Q: The target is a DUF3828 domain-containing protein from Alphaproteobacteria.

Target sequence: MRTLPLALAFSLISTFAAAADVTDPVKEVMKITEDNWNTSDSEWKYIFDADPLSRLFSKKFRGAYAEAAKHPAYDTENNQPGDPFGYDVITSSQDGCPLKDIKTTSAPGANGMTDITVTFKMWTCVEEAEVKDSINELHFDIIQEGGKPVIDDIHRVADGERDSVIEEMQSIAKGE

Starting binder: RRRFFNEKLEEALKKFFPDNDEEFEKILELGERGFVLKALEILREYPGNEKAKRDFLIAVKEGR

Modelled complex:
Amino acid sequence: MRTLPLALAFSLISTFAAAADVTDPVKEVMKITEDNWNTSDSEWKYIFDADPLSRLFSKKFRGAYAEAAKHPAYDTENNQPGDPFGYDVITSSQDGCPLKDIKTTSAPGANGMTDITVTFKMWTCVEEAEVKDSINELHFDIIQEGGKPVIDDIHRVADGERDSVIEEMQSIAKGE
Amino acid sequence: RRRFFNEKLEEALKKFFPDNDEEFEKILELGERGFVLKALEILREYPGNEKAKRDFLIAVKEGR
């Protein structure tokens, strides 16, 4: 009696339509930020200008920004809305060296969100080691809106604590 | 041009170099970028300001 081993071909069929890469809005934010800090003569591009704000950020984020922008960090012509922060949100700073060692990783987040972690150095042109070697860490909350990945919040890490850019914008909007 | 200058630079310089108006004016000529590097150059020239240097470096590392 010949027994033939039945080879079970397990075919994993992906039935999903290809989705946009969940890191795409973060990569664009970081490219804009990198170009801002690495180029001495180029015009600064704001990630919260109308085009990137509408394409890369969630409705919740855009709504919080619109309310915060009613309270610009510096005076505006005719009391128009303007930048509520007065500093680069990504670097948490008004100054910096060229960005180095930008790393992006993704993981599952809470409530079906994706958590995108970004780390980089921004003070490598400074000689003092405690600043030169410091690492900035951000977490981006990614959700799907209309089948497109967008940024729902940004969390900056300092001394093991996470903040929220949404919460900062809400505080600005309240006059706090 | 980026318009983050004035408030942060003035606060940092007035905090760390209240008596150095000539160097303060040089830093203002840089605008909103390069003020940290210039301030560190000045701090290195004044070794008796070690506390001010340390406090400034902490502020730089913490951001805004």

A: All structures and binding effects here are predictions; none of these binders has been made or tested.

Q: What does R to Q at position 33, in the binder's second helix, do?

A: It is predicted to be tolerated. Neither version has a reliable placement on the target, so there are no contacts to compare. The starting binder remains the working design.

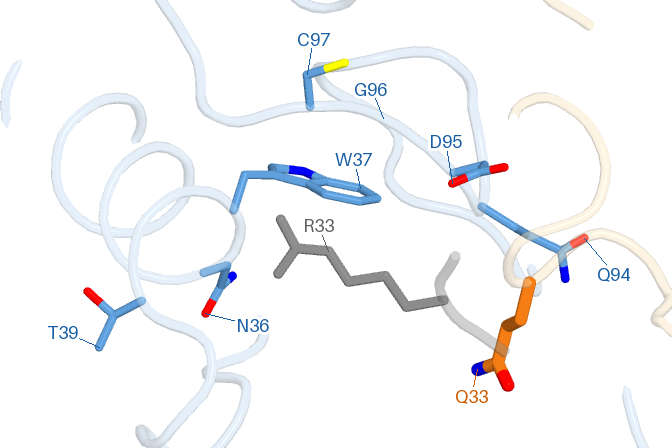
R to Q at position 33 near target W37, Q94 and D95, with the old side chain gray, the new orange and target residues blue. Only one of the repeated predictions is pictured each time, with dashes for its possible hydrogen bonds; the text goes by what most predictions agree on, which may be fewer bonds.

Q: And F to Y at position 4, in the opening loop?

A: The added hydroxyl is predicted to be damaging and is not kept. With both placements uncertain, contacts offer no explanation.

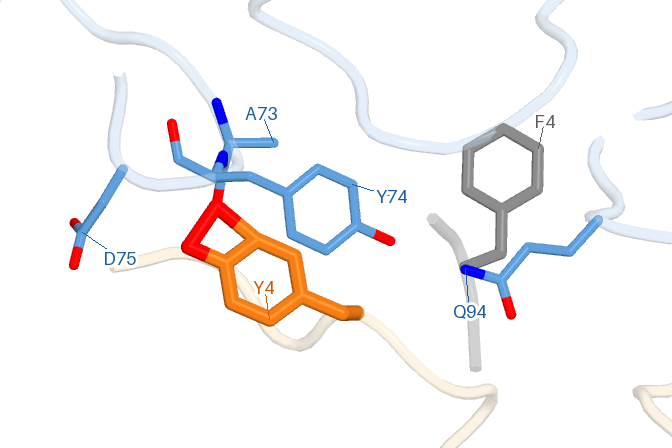
F to Y at position 4 near target Y74 and Q94, with the old binder overlaid on the new pose.

Q: What about N to S at position 6, in the same loop?

A: This too is predicted to be damaging and is dropped. The binder still lacks a dependable pose.

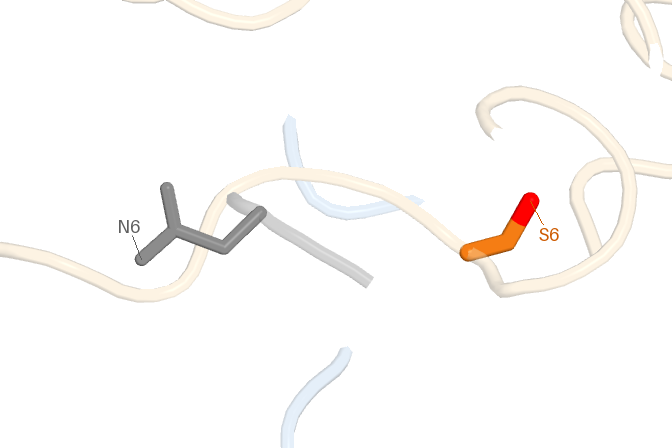
N to S at position 6, with the old binder overlaid on the new pose and no target residue nearby.

Q: Suppose N to S at position 6 comes with R to K at 54 and K to M at 61.

A: Together they are predicted to be advantageous, and this becomes the working design. A credible pose appears. In the fourth helix, M61 rests against target E130, V131 and S134, while K54 makes no lasting contact. The backbone of S6 hydrogen-bonds to target Q94. Methionine plausibly suits the greasy valine better than charged lysine, though its contribution is not isolated.

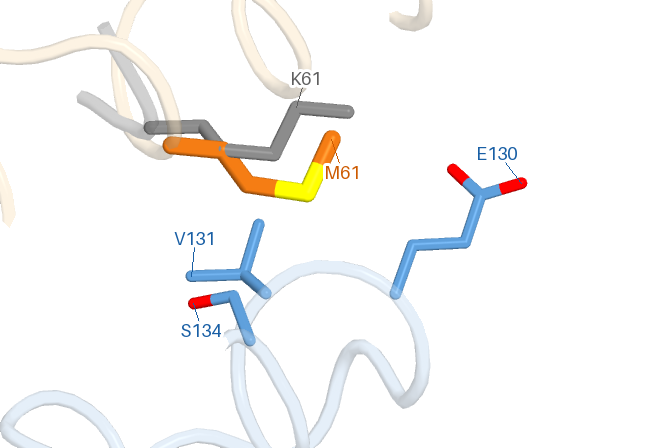
K to M at position 61 beside target E130, V131 and S134.

Q: How about F to N at position 5, E to W at 32 and R to M at 33?

A: That candidate is predicted to be severely damaging and is discarded. Previously, the backbone of F5 bonds to target Q94, E32 grazes target Y74 and Q94, and R33 lies against target W37. Now the pose is uncertain, and no single change can be blamed.

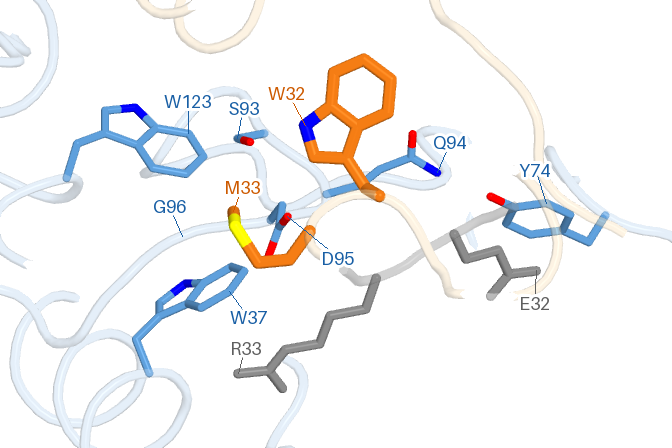
E to W at position 32 and R to M at 33, overlaid on the earlier pose near target W37, Y74 and Q94.

Q: What comes of R to G at position 2, K to Q at 38 and L to I at 40?

A: The prediction is advantageous, and all three are carried forward. The binder shifts, and position 2 leaves target Y74. In the third helix, position 38 gains a backbone hydrogen bond to target D95, and I40 reaches target V131 as well as V126, a good match for a hydrophobic side chain. Binder R3 meets target Y87 and forms a salt bridge with E168, though it nears the like-charged R156. Binder F5 and S6 release target Q94, and R33 leaves target W37. The benefit may come from the new seating as a whole.

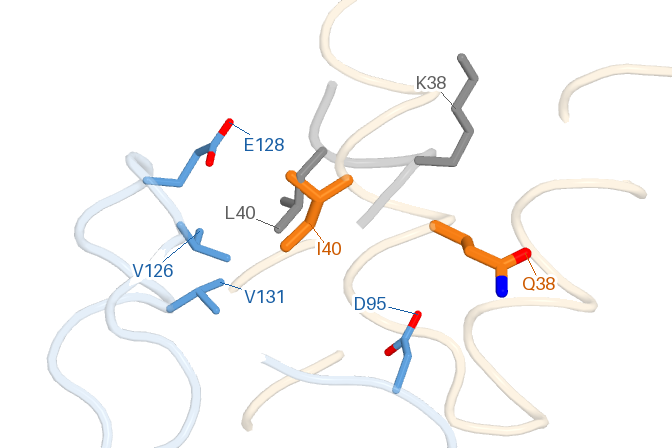
K to Q at position 38 and L to I at 40, with target D95, V126 and V131.

Q: And R to M at position 33, L to P at 57 and R to K at 64?

A: These are predicted to be highly damaging and are rejected. With no reliable pose, the model no longer supports the backbone bond from R33 to target Q94, the packing of L57 on target E128 and V131, or the bonds from R64 to target S92 and S93. Proline may disrupt the fourth helix, but it is not tried alone.

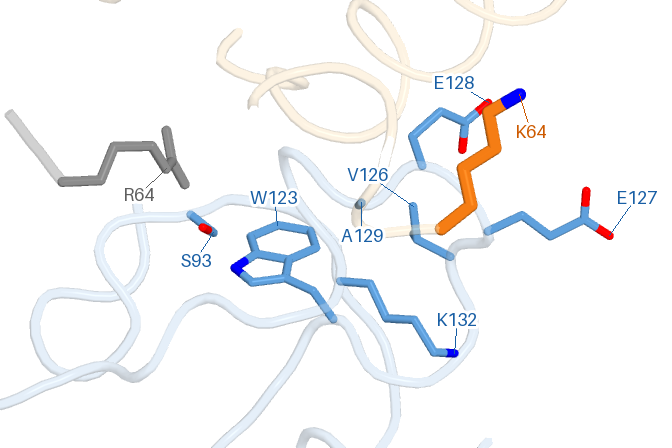
R to K at position 64, overlaid on the earlier pose, with target S93, W123 and E128.

Q: What does Q to H at position 38 do?

A: Histidine is predicted to be damaging, so glutamine stays. The backbone bond to target D95 survives and binder R3 adds packing against target E168, so the contacts do not account for the setback.

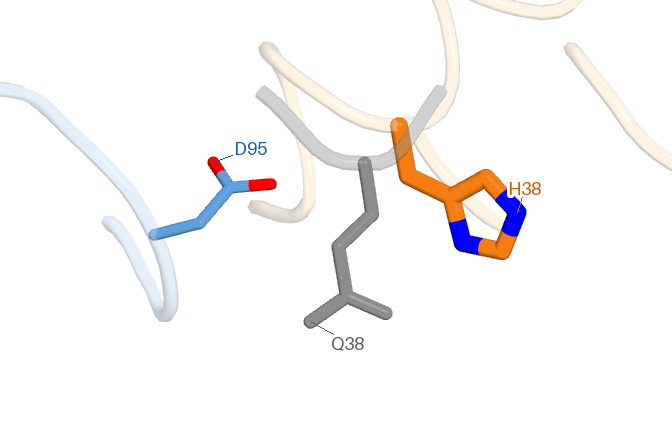
Q to H at position 38 beside target D95.

Q: And F to V at position 4?

A: It is predicted to be strongly damaging, and F4 stays. Its ring lies against target Y87 and S92, whereas valine holds no contact. Binder R3 loses its salt bridge to target E168 and I40 leaves target V126, although K8 pairs with target D159. Phenylalanine seems to anchor this loop, and the earlier tyrosine result suggests that not every ring will do.

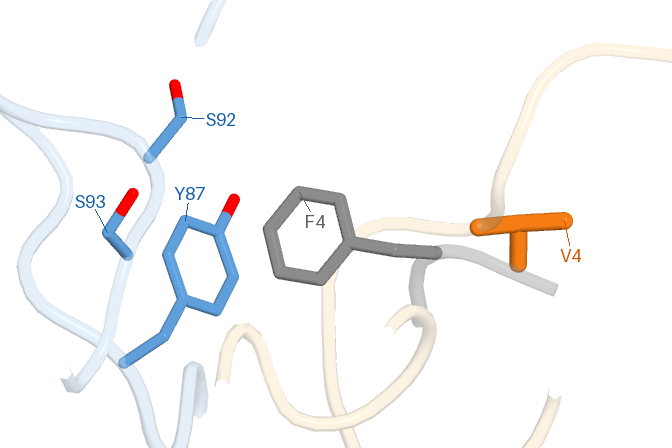
F to V at position 4 beside target Y87, S92 and S93.

Q: What about F to N at position 4, Q to M at 38 and L to I at 57?

A: The set is predicted to be very damaging and is left behind. The pose becomes unreliable, putting in doubt the hold of F4 on target Y87, Q38 on target D95 and L57 on target V131. Losing the phenylalanine is a likely contributor, given the valine result.

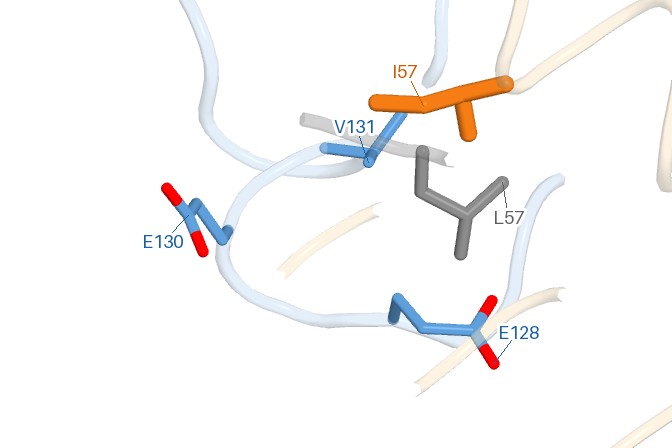
L to I at position 57 beside target E128, E130 and V131.

Q: How does L to A at position 9, in the first helix, fare?

A: Alanine is predicted to be advantageous and joins the working design. Neither residue keeps contact with the target, so the effect is presumably indirect. Binder R44 gains a salt bridge to target E127, M61 packs against target S134, and E62 bonds backbone to backbone with target D159, while I40 leaves target V126.

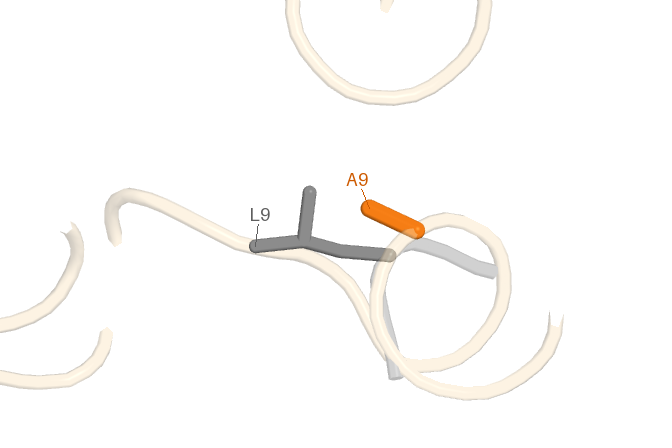
L to A at position 9, with the old binder overlaid on the new pose and no target residue nearby.

Q: Take V to Y at position 36, L to I at 37 and K to N at 53.

A: They are predicted to be heavily damaging, and none is retained. Positions 36 and 37 still engage target D95 and W123, and Y36 also touches target S93. N53 makes only a hydrogen bond where lysine has a salt bridge to target E128. Binder I40, I58 and R64 lose contacts with target V131, E130 and S93 respectively, despite new salt bridges from K8 and K54. Extra bulk or the missing charge may unsettle the fit.

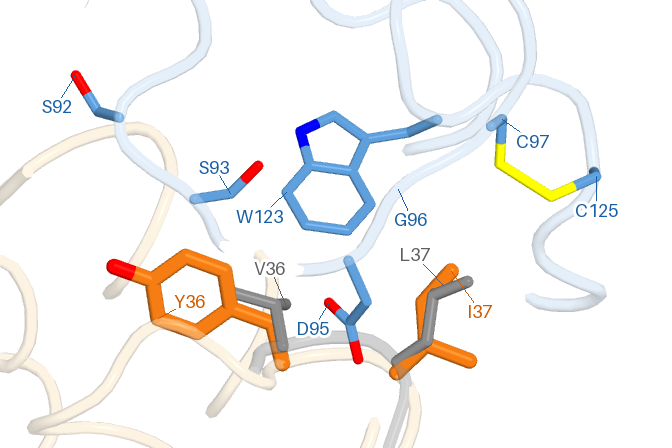
V to Y at position 36 and L to I at 37, with target S93, D95 and W123.

Q: And R to Q at position 3, F to Y at 35 and R to M at 64?

A: This candidate is predicted to be tolerated, leaving the working design as it is. Position 3 gives up a faint contact with target E168. In the loop before the third helix, Y35 keeps the packing on target Q94 and D95 and adds a hydrogen bond to Q94. M64 loses arginine's bonds to target T91, S92 and S93 but lies against S92 and W123. Gains and losses may cancel.

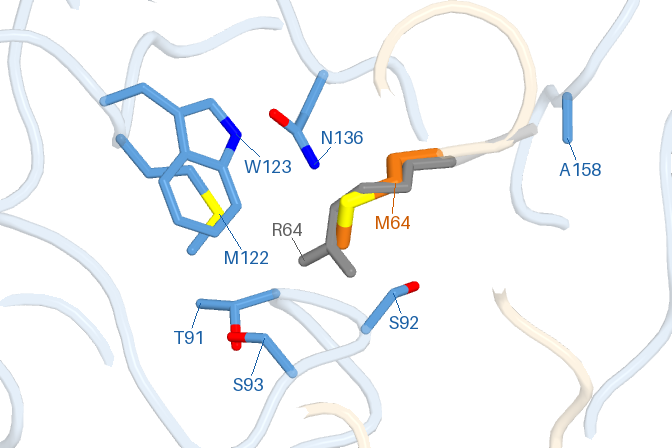
R to M at position 64 beside target T91, S92, S93 and W123.

Q: What follows from R to K at position 1, R to K at 44 and L to Q at 57?

A: A sharply damaging effect is predicted, so they are set aside. Position 1 only loses a glancing touch on target I172, but K44 drops arginine's salt bridges to target E127 and E128. Polar Q57 merely skims target E128 and V131, where leucine packs. Binder L37, I40 and K53 lose contacts too. Both charge pairing and hydrophobic cover appear to suffer.

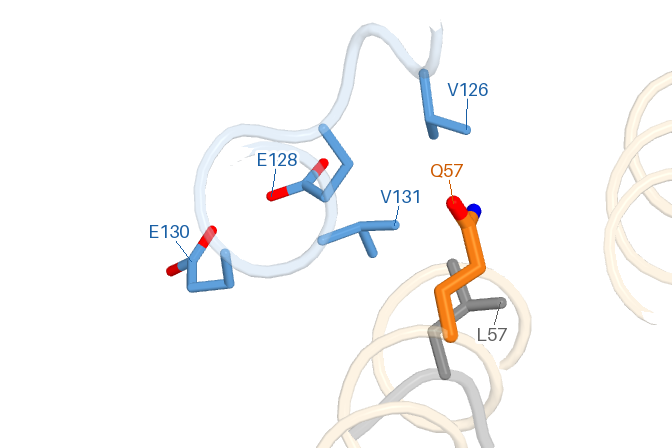
L to Q at position 57 beside target V126, E128 and V131.

Q: How about R to Q at position 1, Q to S at 38 and R to V at 64?

A: These are predicted to be badly damaging and are not adopted. Q1 leaves target I172, and S38 adds a side-chain bond to target D95. V64 loses the bonds to target T91 through S93 and the packing on W123, only brushing N136, V157 and A158. Salt bridges from binder R44 and K53 also vanish. Since the longer methionine is accommodated, valine may be too short, though it is not tried alone.

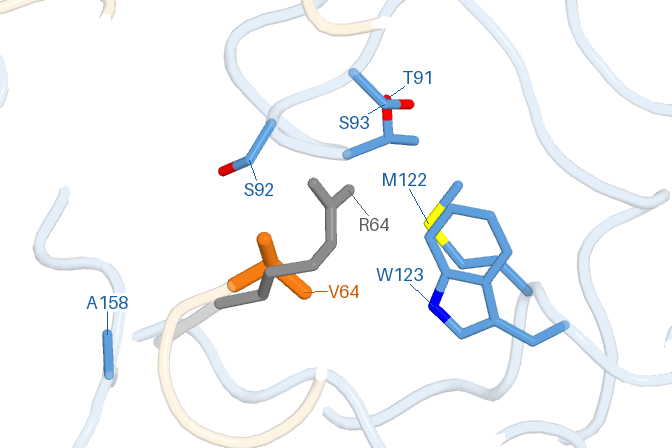
R to V at position 64 beside target S92, S93, W123 and A158.

Q: And R to K at position 33?

A: Lysine is predicted to be tolerated, but is not carried forward. The bond to target Q94 persists, presumably because it uses the backbone. Binder R44 lets go of target E127, and R64 of target W123, at little apparent cost.

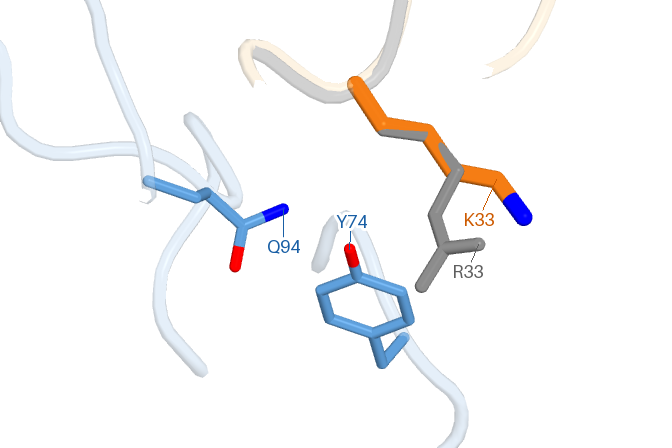
R to K at position 33 beside target Y74 and Q94.

Q: What does G to L at position 31, in the second helix, do?

A: It is predicted to be advantageous and enters the working design. Neither residue holds a target contact, and binder R64 actually loses those with target T91 and W123. Leucine favors helices more than glycine and may steady the binder, but the contacts do not show why it helps.

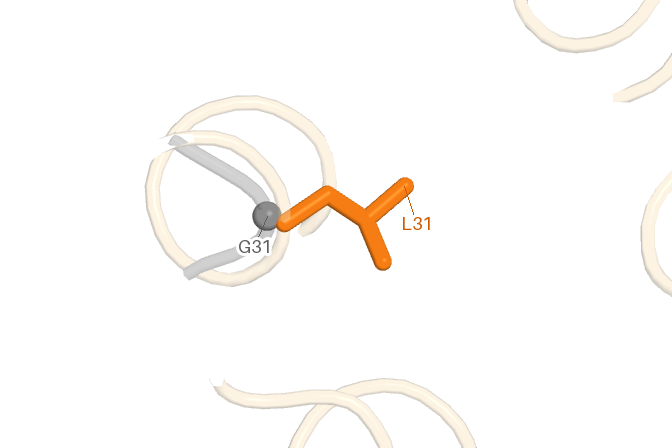
G to L at position 31, with no target residue nearby.

Q: And R to A at position 33, Q to M at 38 and M to H at 61?

A: The combination is predicted to be deeply damaging and is rejected. The backbone bonds to target Q94 and D95 remain. H61 touches target V131 and S134 but, unlike methionine, misses W123. Binder L37 also leaves target W123, I40 leaves V131, and K53 loses its salt bridge to E128. A more polar residue at 61 may loosen this hydrophobic cluster, though the other changes could contribute.

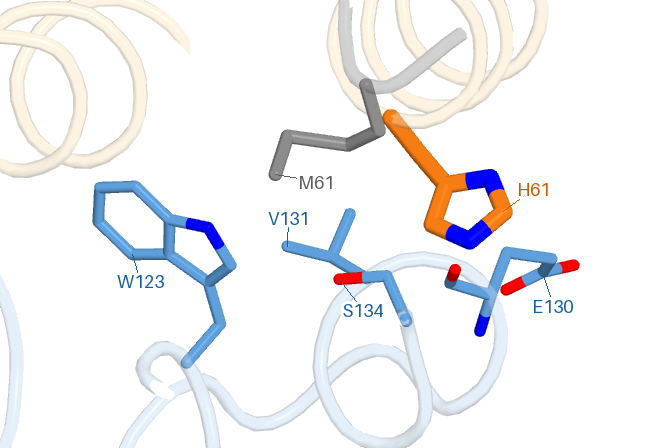
M to H at position 61 beside target W123, V131 and S134.

Q: Which design is best overall?

A: The one completed by leucine at 31, predicted to be far better than the start, with a confidently modelled interface. It also carries G2, S6, A9, Q38, I40, K54 and M61.

Final binder: RGRFFSEKAEEALKKFFPDNDEEFEKILELLERGFVLQAIEILREYPGNEKAKKDFLIAVMEGR

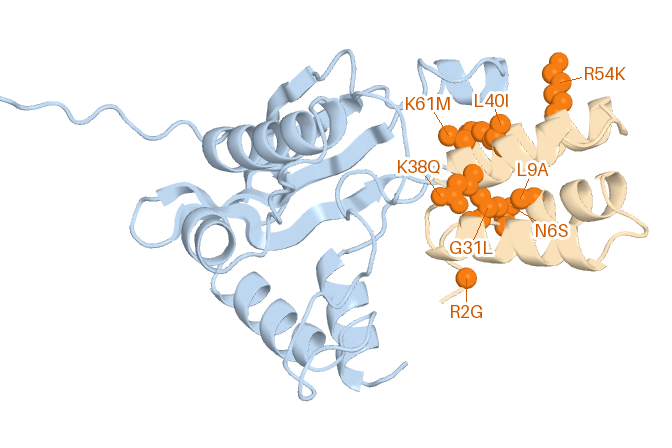
The final complex, with the target pale blue, the binder pale orange and side chains that differ from the start as orange spheres.

Q: What does this target want from a binder?

A: The predictions favor a binder whose backbone at 33 and 34 bonds to target Q94, and at 36 through 38 to target D95, an acid well suited to the start of a helix. They favor hydrophobic V36, L37, I40, L57 and M61 over target W123 and V131, and a ring at 35 against Q94 and D95. Positive R44 and K53 complement target E128. At the binder's ends, F4 lies on target Y87, R3 pairs with target E168, and a long side chain at 64 reaches target S92. Away from the interface, alanine at 9 and leucine at 31 are preferred.

The clearest changes to avoid are valine at 4 and histidine at 38. The predictions also discourage replacing L57 or M61, enlarging V36, shortening residue 64 to valine, or disturbing R44 and K53, although that evidence comes only from combined changes.